Biochemist: The site on this Cellvibrionaceae histidine kinase is mostly helical, with leucines and methionines lying close to acidic and small polar side chains. How does a nanobody cover the greasy parts without stranding the polar ones away from water?

The target sequence is: MTSSVDAETLTMLKDVMEDDFDTLITTYVDDVVARIPRLKAALGSQNFEDLRHCAHSLKGSSSNLGALPLADLCMQVETLAKEMCVEGVEPLLTQIETEFHQVKAQLEAF

The starting nanobody is: DVQLQASGGGSVQAGGSLRLSCVASQNRSPPVIMGWYRQVPGSQRERVALIFSFYLFYAGSVEGRFTISRDNAKNSIYLQMNNLKPEDSAVYYCRASWGRDYWGQGTQVTVSS

Modelled complex:
Amino acid sequence: MTSSVDAETLTMLKDVMEDDFDTLITTYVDDVVARIPRLKAALGSQNFEDLRHCAHSLKGSSSNLGALPLADLCMQVETLAKEMCVEGVEPLLTQIETEFHQVKAQLEAF
Amino acid sequence: DVQLQASGGGSVQAGGSLRLSCVASQNRSPPVIMGWYRQVPGSQRERVALIFSFYLFYAGSVEGRFTISRDNAKNSIYLQMNNLKPEDSAVYYCRASWGRDYWGQGTQVTVSS
């Protein structure tokens, strides 16, 4: 079974952040919810700079949280955006949504 | 092993400003969590400000007055403290975590009324 979020990373973050851990999780989840529509809009208008920036930011925060499959999907979007390539981006955004649902569920159950 | 050196403390009148700096002894990847804590004698150390990725977290008592920032090229984090109040007087400690916690030795901030 492949985990969407690394439990060891979450344990460390909870220990270090104490009372702020729940706020970190809420902040991250709200951030991803806001960024998915931005990624879709950037693709639709072929705004590759915004697509790249948004994907890069989401990759970084997901990686630090331990959501490594989601971070990898964001990296793939970032790479295509750097190349100004639209082909393959829409399926990746769908995969990001699906993976985020798994990430959110695992964060809430933690 | 990483050592953190905090500096920038001092004495200031209420309403004044100070900027704290914390320098890491080694050039590493950025820590996962970094921040500032403070402690007055006889009390527990309290969190003042934290950075996680792009997310900034502040204690309610300092929000709007203090700003945490980082400069990865200089292996440094900063705390800009504006509109200081006597209750901000404490020893301020920096913290950085790469899975293991590291603490600076602290720098004294004294705010007189």

Structural biologist: We can compare changes, numbering each chain sequentially rather than by an antibody scheme. However plausible they seem, all the structures and binding effects here are computed, not measured.

Biochemist: Round one is Tyr55His, in the binder's CDR2. The tyrosine lies against target Leu24, Thr27, Tyr28, Asp31 and Ser61, and hydrogen-bonds to Asp31. What happens?

Structural biologist: It comes out behind the start in the prediction. Histidine keeps only Thr27 and Asp31, without the hydrogen bond. The smaller, more polar ring probably covers this patch less well.

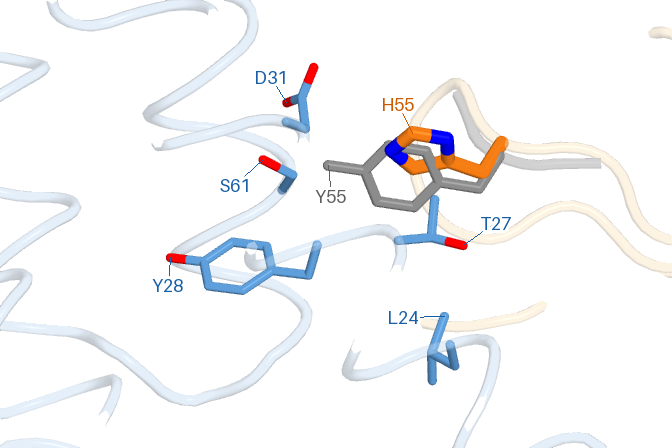
Tyr55His beside target Leu24, Thr27, Tyr28 and Asp31, with the old side chain gray, the new one orange and target residues blue. Only one of the repeated predictions is pictured each time, with dashes for its possible hydrogen bonds; some don't hold up in repeat predictions, and the text doesn't count them.

Biochemist: Round two combines Ile33Val, Phe52Leu and Tyr55Leu. Ile33, in CDR1, touches target Leu13 and Val16, while Phe52, in CDR2, meets Leu13, Leu24, Asn64 and Leu65.

Structural biologist: Predicted binding is weaker. Val33 retains only Val16, Leu52 only Asn64, and Leu55 only Leu24. New backbone hydrogen bonds to target Asn64 apparently cannot offset the lost hydrophobic contact, though no single change can be blamed.

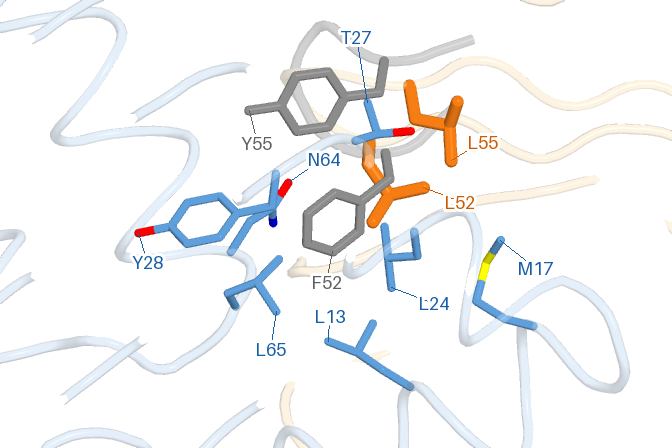
Tyr55Leu and Phe52Leu near target Leu13, Leu24, Asn64 and Leu65.

Biochemist: What about Ile33His, Phe54Met and Phe57Leu in round three? In CDR2, Phe54 rests on target Ser57, and Phe57 on Met17, Thr23 and Leu24.

Structural biologist: Together they are predicted to be deleterious. His33 trades Leu13 for Met17 and Met54 adds target Arg35, but Leu57 only grazes Asp20, Thr23 and Thr27. Losing the ring's broad nonpolar face may be part of the cost.

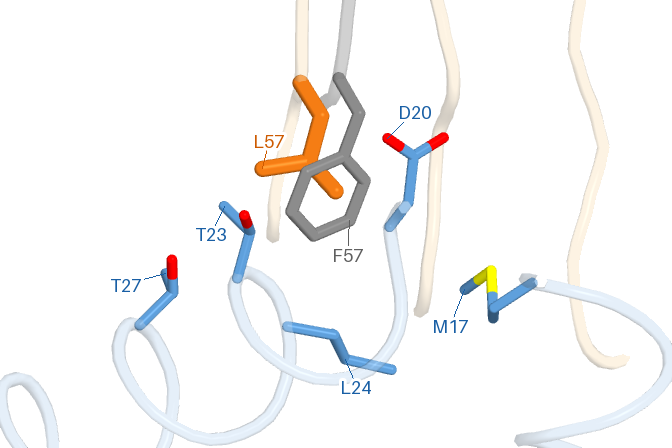
Phe57Leu with target Met17, Asp20, Thr23, Leu24 and Thr27.

Biochemist: Round four pairs Phe52Tyr, among the target leucines, with Phe54Leu, beside target Ser57.

Structural biologist: The pair comes out far behind in the prediction, and no reliable bound arrangement emerges. A hydroxyl might be costly to bury among leucines, but that is conjecture, and Phe54Leu could contribute.

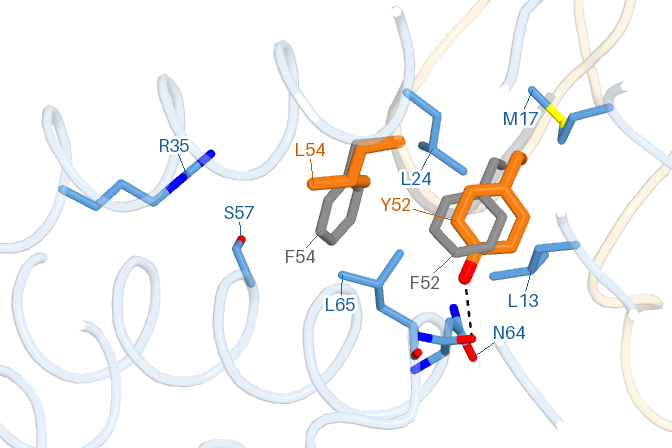
Phe52Tyr and Phe54Leu near target Leu13, Leu24, Ser57 and Leu65.

Biochemist: Round five is Ser97Ile, in CDR3, where the serine just brushes target Met12.

Structural biologist: This variant is predicted to bind much more tightly and becomes the best design so far. Ile97 settles against Met12 and Val16, and binder Ser53 gains a hydrogen bond to target Asn64. A branched hydrocarbon probably shields nonpolar surface that serine leaves exposed.

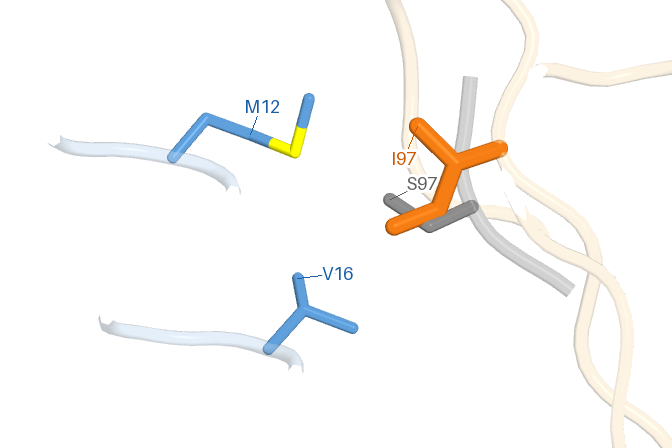
Ser97Ile beside target Met12 and Val16.

Biochemist: With Ile97 in place, round six adds Val32Ile and Phe54Ser. Val32, in CDR1, touches target Asn64, and Phe54 now touches Arg35 and Ser57.

Structural biologist: Predicted binding is stronger, so both are carried forward. Ile32 keeps Asn64 and reaches Met12, while Ser54 has no lasting contact. Better coverage of Met12 is a plausible reason, although the two effects cannot be separated.

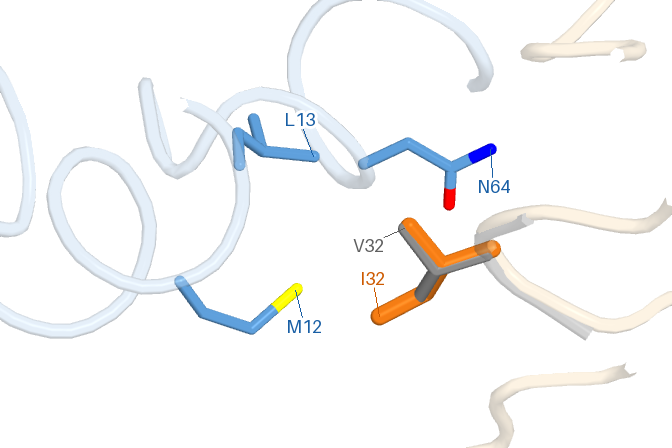
Val32Ile with target Met12, Leu13 and Asn64.

Biochemist: Round seven is Tyr55Phe, removing the hydroxyl from a residue that still touches target Leu24, Thr27 and Tyr28 and hydrogen-bonds to Asp31.

Structural biologist: That is predicted to be neutral, and the best design so far keeps tyrosine. Phe55 contacts Thr27, Tyr28 and Asp31 without the bond. The ring seems to matter more than the hydroxyl, perhaps because water can satisfy the aspartate instead.

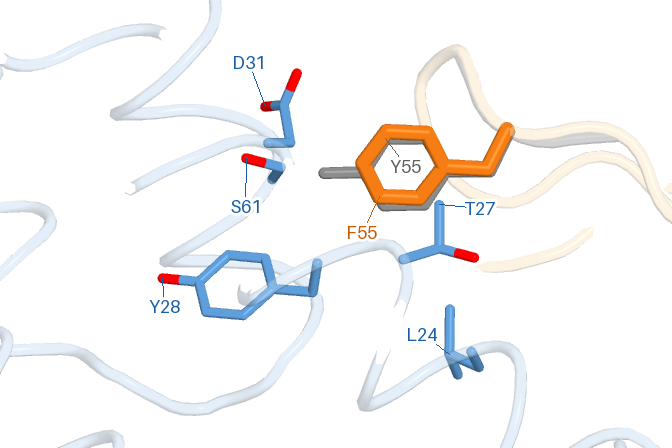
Tyr55Phe near target Leu24, Thr27, Tyr28 and Asp31.

Biochemist: Round eight brings Phe52Gly and Ser53Gly. Phe52 has its leucine neighbours, and Ser53 touches target Ser61 besides bonding to Asn64.

Structural biologist: Predicted binding is far weaker, and the nanobody cannot be placed with confidence. Glycines remove both side chains and probably loosen CDR2 as well.

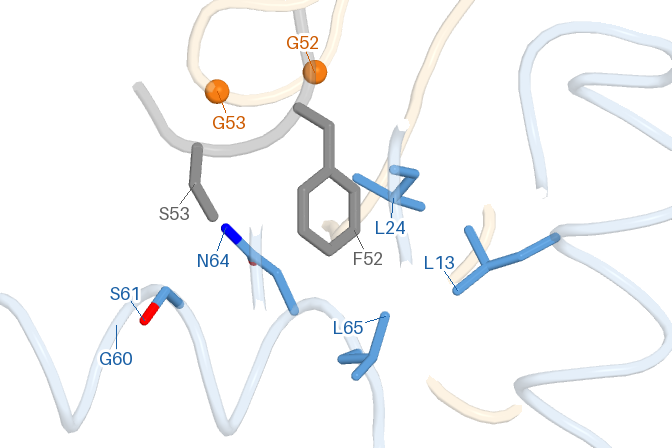
Phe52Gly and Ser53Gly with target Leu13, Leu24, Ser61, Asn64 and Leu65.

Biochemist: And Ile33Tyr, Ser53His and Arg95Val in round nine? Ile33 meets target Leu13 and Val16, Ser53 meets Ser61 and Asn64, and Arg95, in CDR3, lies against Val16.

Structural biologist: They come out far behind in the prediction. Tyr33 swaps Leu13 for Met17, His53 bonds to the backbone of target Ser57 instead of Asn64, and Val95 keeps Val16. Binder Ile32 loses Met12, and framework Arg47 loses its salt bridge to target Glu18. The bulkier residues may shift the whole binder.

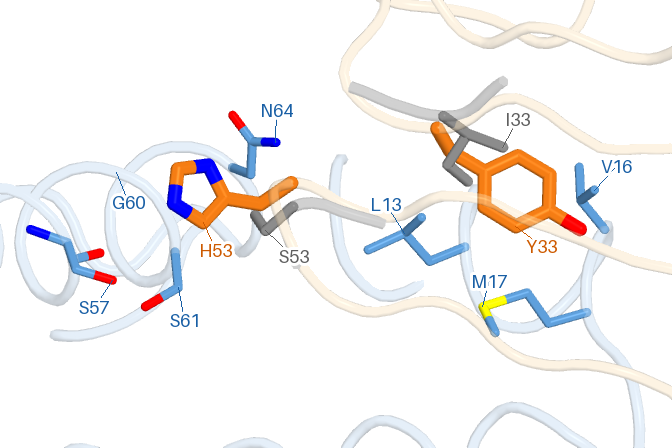
Ser53His and Ile33Tyr near target Val16, Met17, Ser57, Gly60 and Ser61.

Biochemist: Round ten combines Ile32Leu, Ser53Thr and Tyr55His. The outgoing residues touch target Met12 and Asn64, Ser61 and Asn64, and the patch around Asp31, respectively.

Structural biologist: The combination is predicted to be strongly deleterious, with no trustworthy docking to inspect. Tyr55His alone already loses in round one, but the other two may add to the damage.

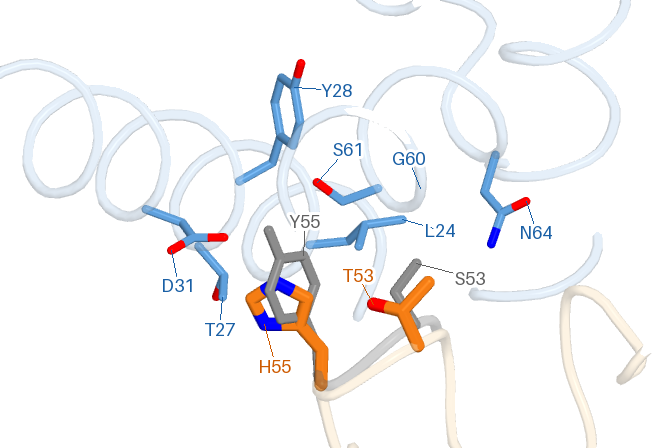
Tyr55His and Ser53Thr, laid onto the earlier design's pose, near target Thr27, Asp31, Ser61 and Asn64.

Biochemist: Round eleven is Ser53Asp, beside target Ser61 and Asn64, with Phe57Met. The ring at 57 now spans Met17, Asp20, Thr23 and Leu24.

Structural biologist: This design is predicted to bind much more weakly. Asp53 preserves serine's contacts, but Met57 holds only Met17 and Leu24, and binder Ile97 slips off Met12. Thinner coverage could be responsible, as could adding negative charge against an acidic target.

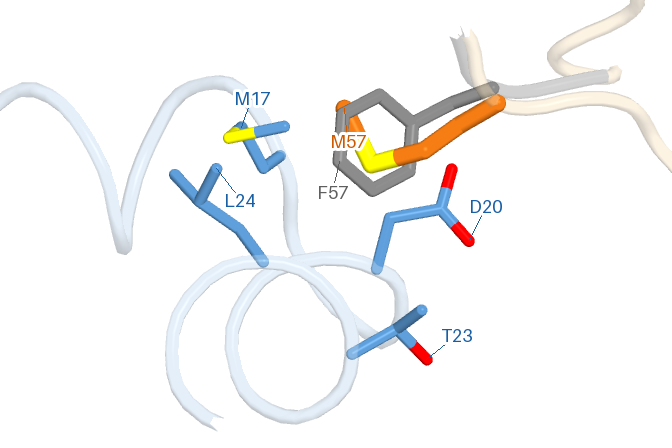
Phe57Met with target Met17, Asp20, Thr23 and Leu24.

Biochemist: In round twelve, Tyr55Lys puts a positive charge in place of the ring that meets target Leu24, Thr27, Tyr28 and Asp31. How does it fare?

Structural biologist: It falls far behind in the prediction. Lysine forms no salt bridge with Asp31 and merely skims Thr27, while binder Phe52 loses Leu65 and Arg47 loses Glu18. A flexible, charged chain seems a poor substitute for a flat ring here.

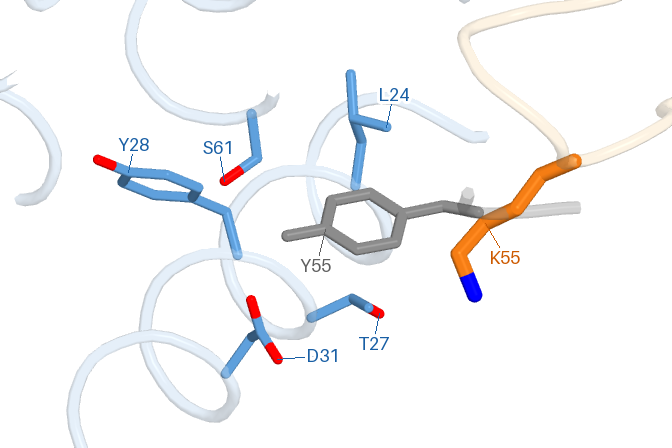
Tyr55Lys beside target Leu24, Thr27, Tyr28 and Asp31.

Biochemist: Round thirteen pairs Leu50Ile with Phe57Leu. Both original CDR2 residues touch target Met17, with Phe57 also covering Asp20, Thr23 and Leu24.

Structural biologist: Predicted binding is much weaker. Ile50 keeps Met17, but Leu57 retains only Leu24, and binder Ile97 again loses Met12. That suggests leucine is too small at 57, without clearing Leu50Ile.

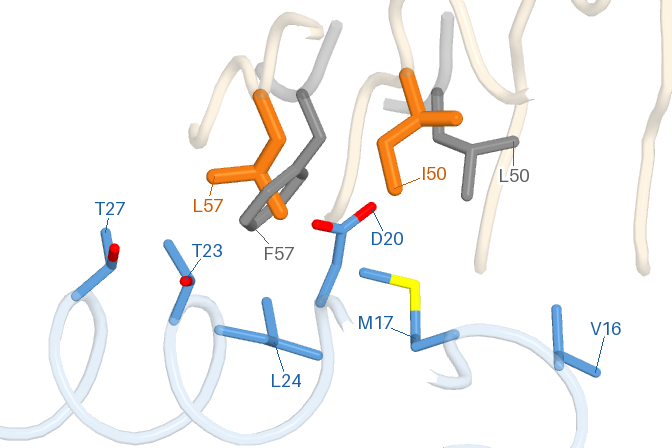
Phe57Leu and Leu50Ile near target Met17, Asp20, Thr23 and Leu24.

Biochemist: Round fourteen has Ile32Lys, Phe57Met and Ile97Val. Ile32 touches target Met12 and Asn64, Ile97 touches Met12 and Val16, and Phe57 sits as before.

Structural biologist: These are predicted to be strongly deleterious. Lys32 keeps Met12 and bonds to the Asn64 backbone, Val97 keeps both partners, and Met57 loses Leu24. So much survives that the contacts hardly explain the size of the drop.

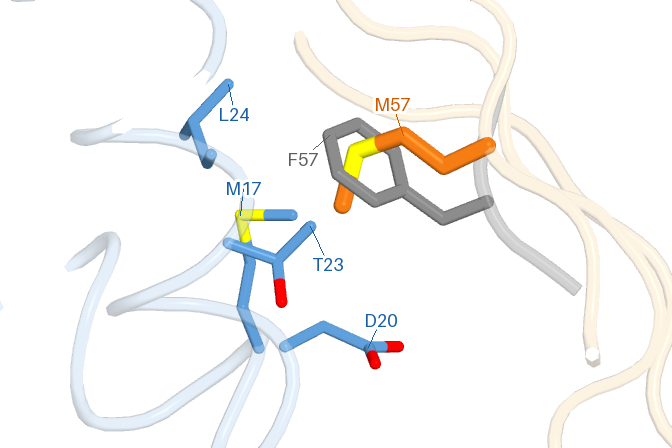
Phe57Met beside target Met17, Asp20, Thr23 and Leu24.

Biochemist: Round fifteen combines Met34Ser, Tyr55Phe and Leu56Pro. Tyr55 has its usual patch, while Met34 in CDR1 and Leu56 in CDR2 make no consistent target contact.

Structural biologist: The trio comes out ahead in the prediction and gives the new best design so far. Ser34 and Pro56 stay off the target, Phe55 touches Thr27 and Asp31, and binder Arg95 and Ile97 lose Val16, so contacts do not explain the gain. Since Tyr55Phe alone is neutral, the other changes may help indirectly, perhaps by shaping the loops.

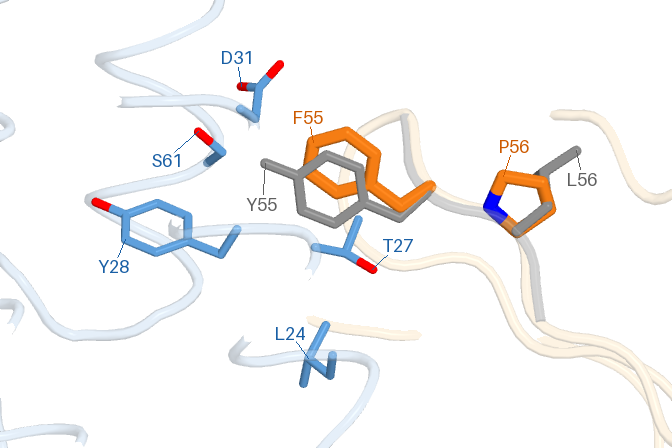
Tyr55Phe and Leu56Pro near target Thr27, Tyr28 and Asp31.

Biochemist: On that design, round sixteen tries Leu50Phe. The leucine now makes only glancing contact with target Val16 and Met17.

Structural biologist: It is predicted to bind more weakly, even though Phe50 rests against Val16 and binder Arg47 leans on Glu18. The contacts offer no clear cause; the ring may crowd its neighbours.

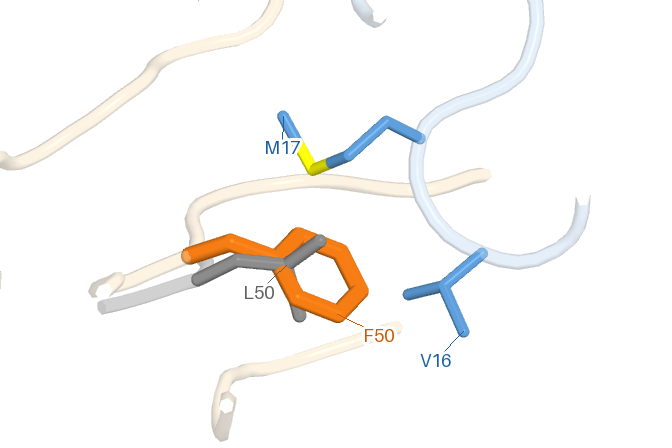
Leu50Phe with target Val16 and Met17.

Biochemist: Round seventeen is Ile32Pro, Phe52Pro and Phe55Met. Ile32 covers target Met12 and Asn64, Phe52 the leucines and Asn64, and Phe55 Thr27 and Asp31.

Structural biologist: Predicted binding is far weaker. Pro32 scarcely reaches Asn64, Pro52 touches just Met17 and Leu24, Met55 keeps only Thr27, and Arg47 loses its bridge to Glu18. Removing two rings while adding prolines probably both empties and distorts the interface.

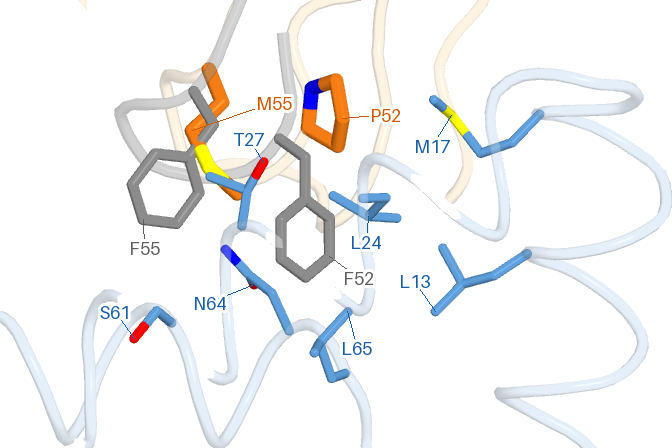
Phe52Pro and Phe55Met near target Leu13, Met17, Leu24, Thr27 and Leu65.

Biochemist: Which design is best overall?

Structural biologist: The one from round fifteen, carrying Val32Ile, Met34Ser, Phe54Ser, Tyr55Phe, Leu56Pro and Ser97Ile. It is predicted to bind much more tightly than the start, with a confidently modelled interface.

Its sequence is: DVQLQASGGGSVQAGGSLRLSCVASQNRSPPIISGWYRQVPGSQRERVALIFSSFPFYAGSVEGRFTISRDNAKNSIYLQMNNLKPEDSAVYYCRAIWGRDYWGQGTQVTVSS

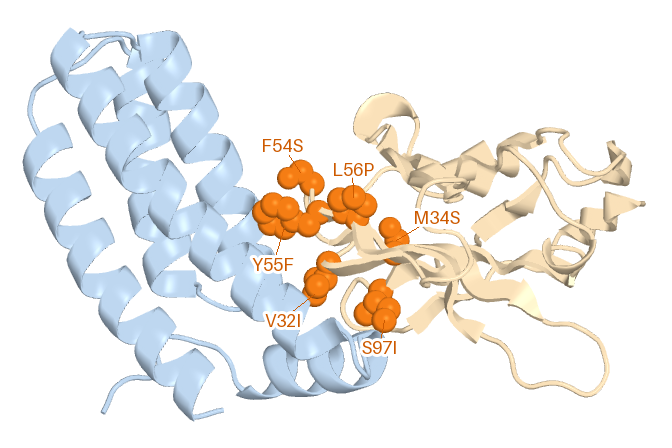
The whole final complex, with the target pale blue, the binder pale orange and side chains differing from the start as orange spheres.

Biochemist: So what does this target want from a binder?

Structural biologist: The predictions favor branched hydrophobic side chains over target Met12, Leu13, Val16 and Met17, supplied by binder Ile32, Ile33 and Ile97, with Ile97 the clearest single gain. Position 55 wants a phenylalanine or tyrosine ring against Thr27 and Asp31, and the hydrogen bond is optional.

They also favor keeping Phe52 among the target leucines, Phe57 over Met17 and Leu24, and a small Ser53 bonded to Asn64, although these are only ever replaced alongside other changes. Arg47 pairs with Glu18 and Asp20 but is never varied, and position 54 can do without its ring. The predictions argue against histidine or lysine at 55, phenylalanine at 50, and combinations that shrink the rings at 52 and 57, even when new hydrogen bonds appear elsewhere.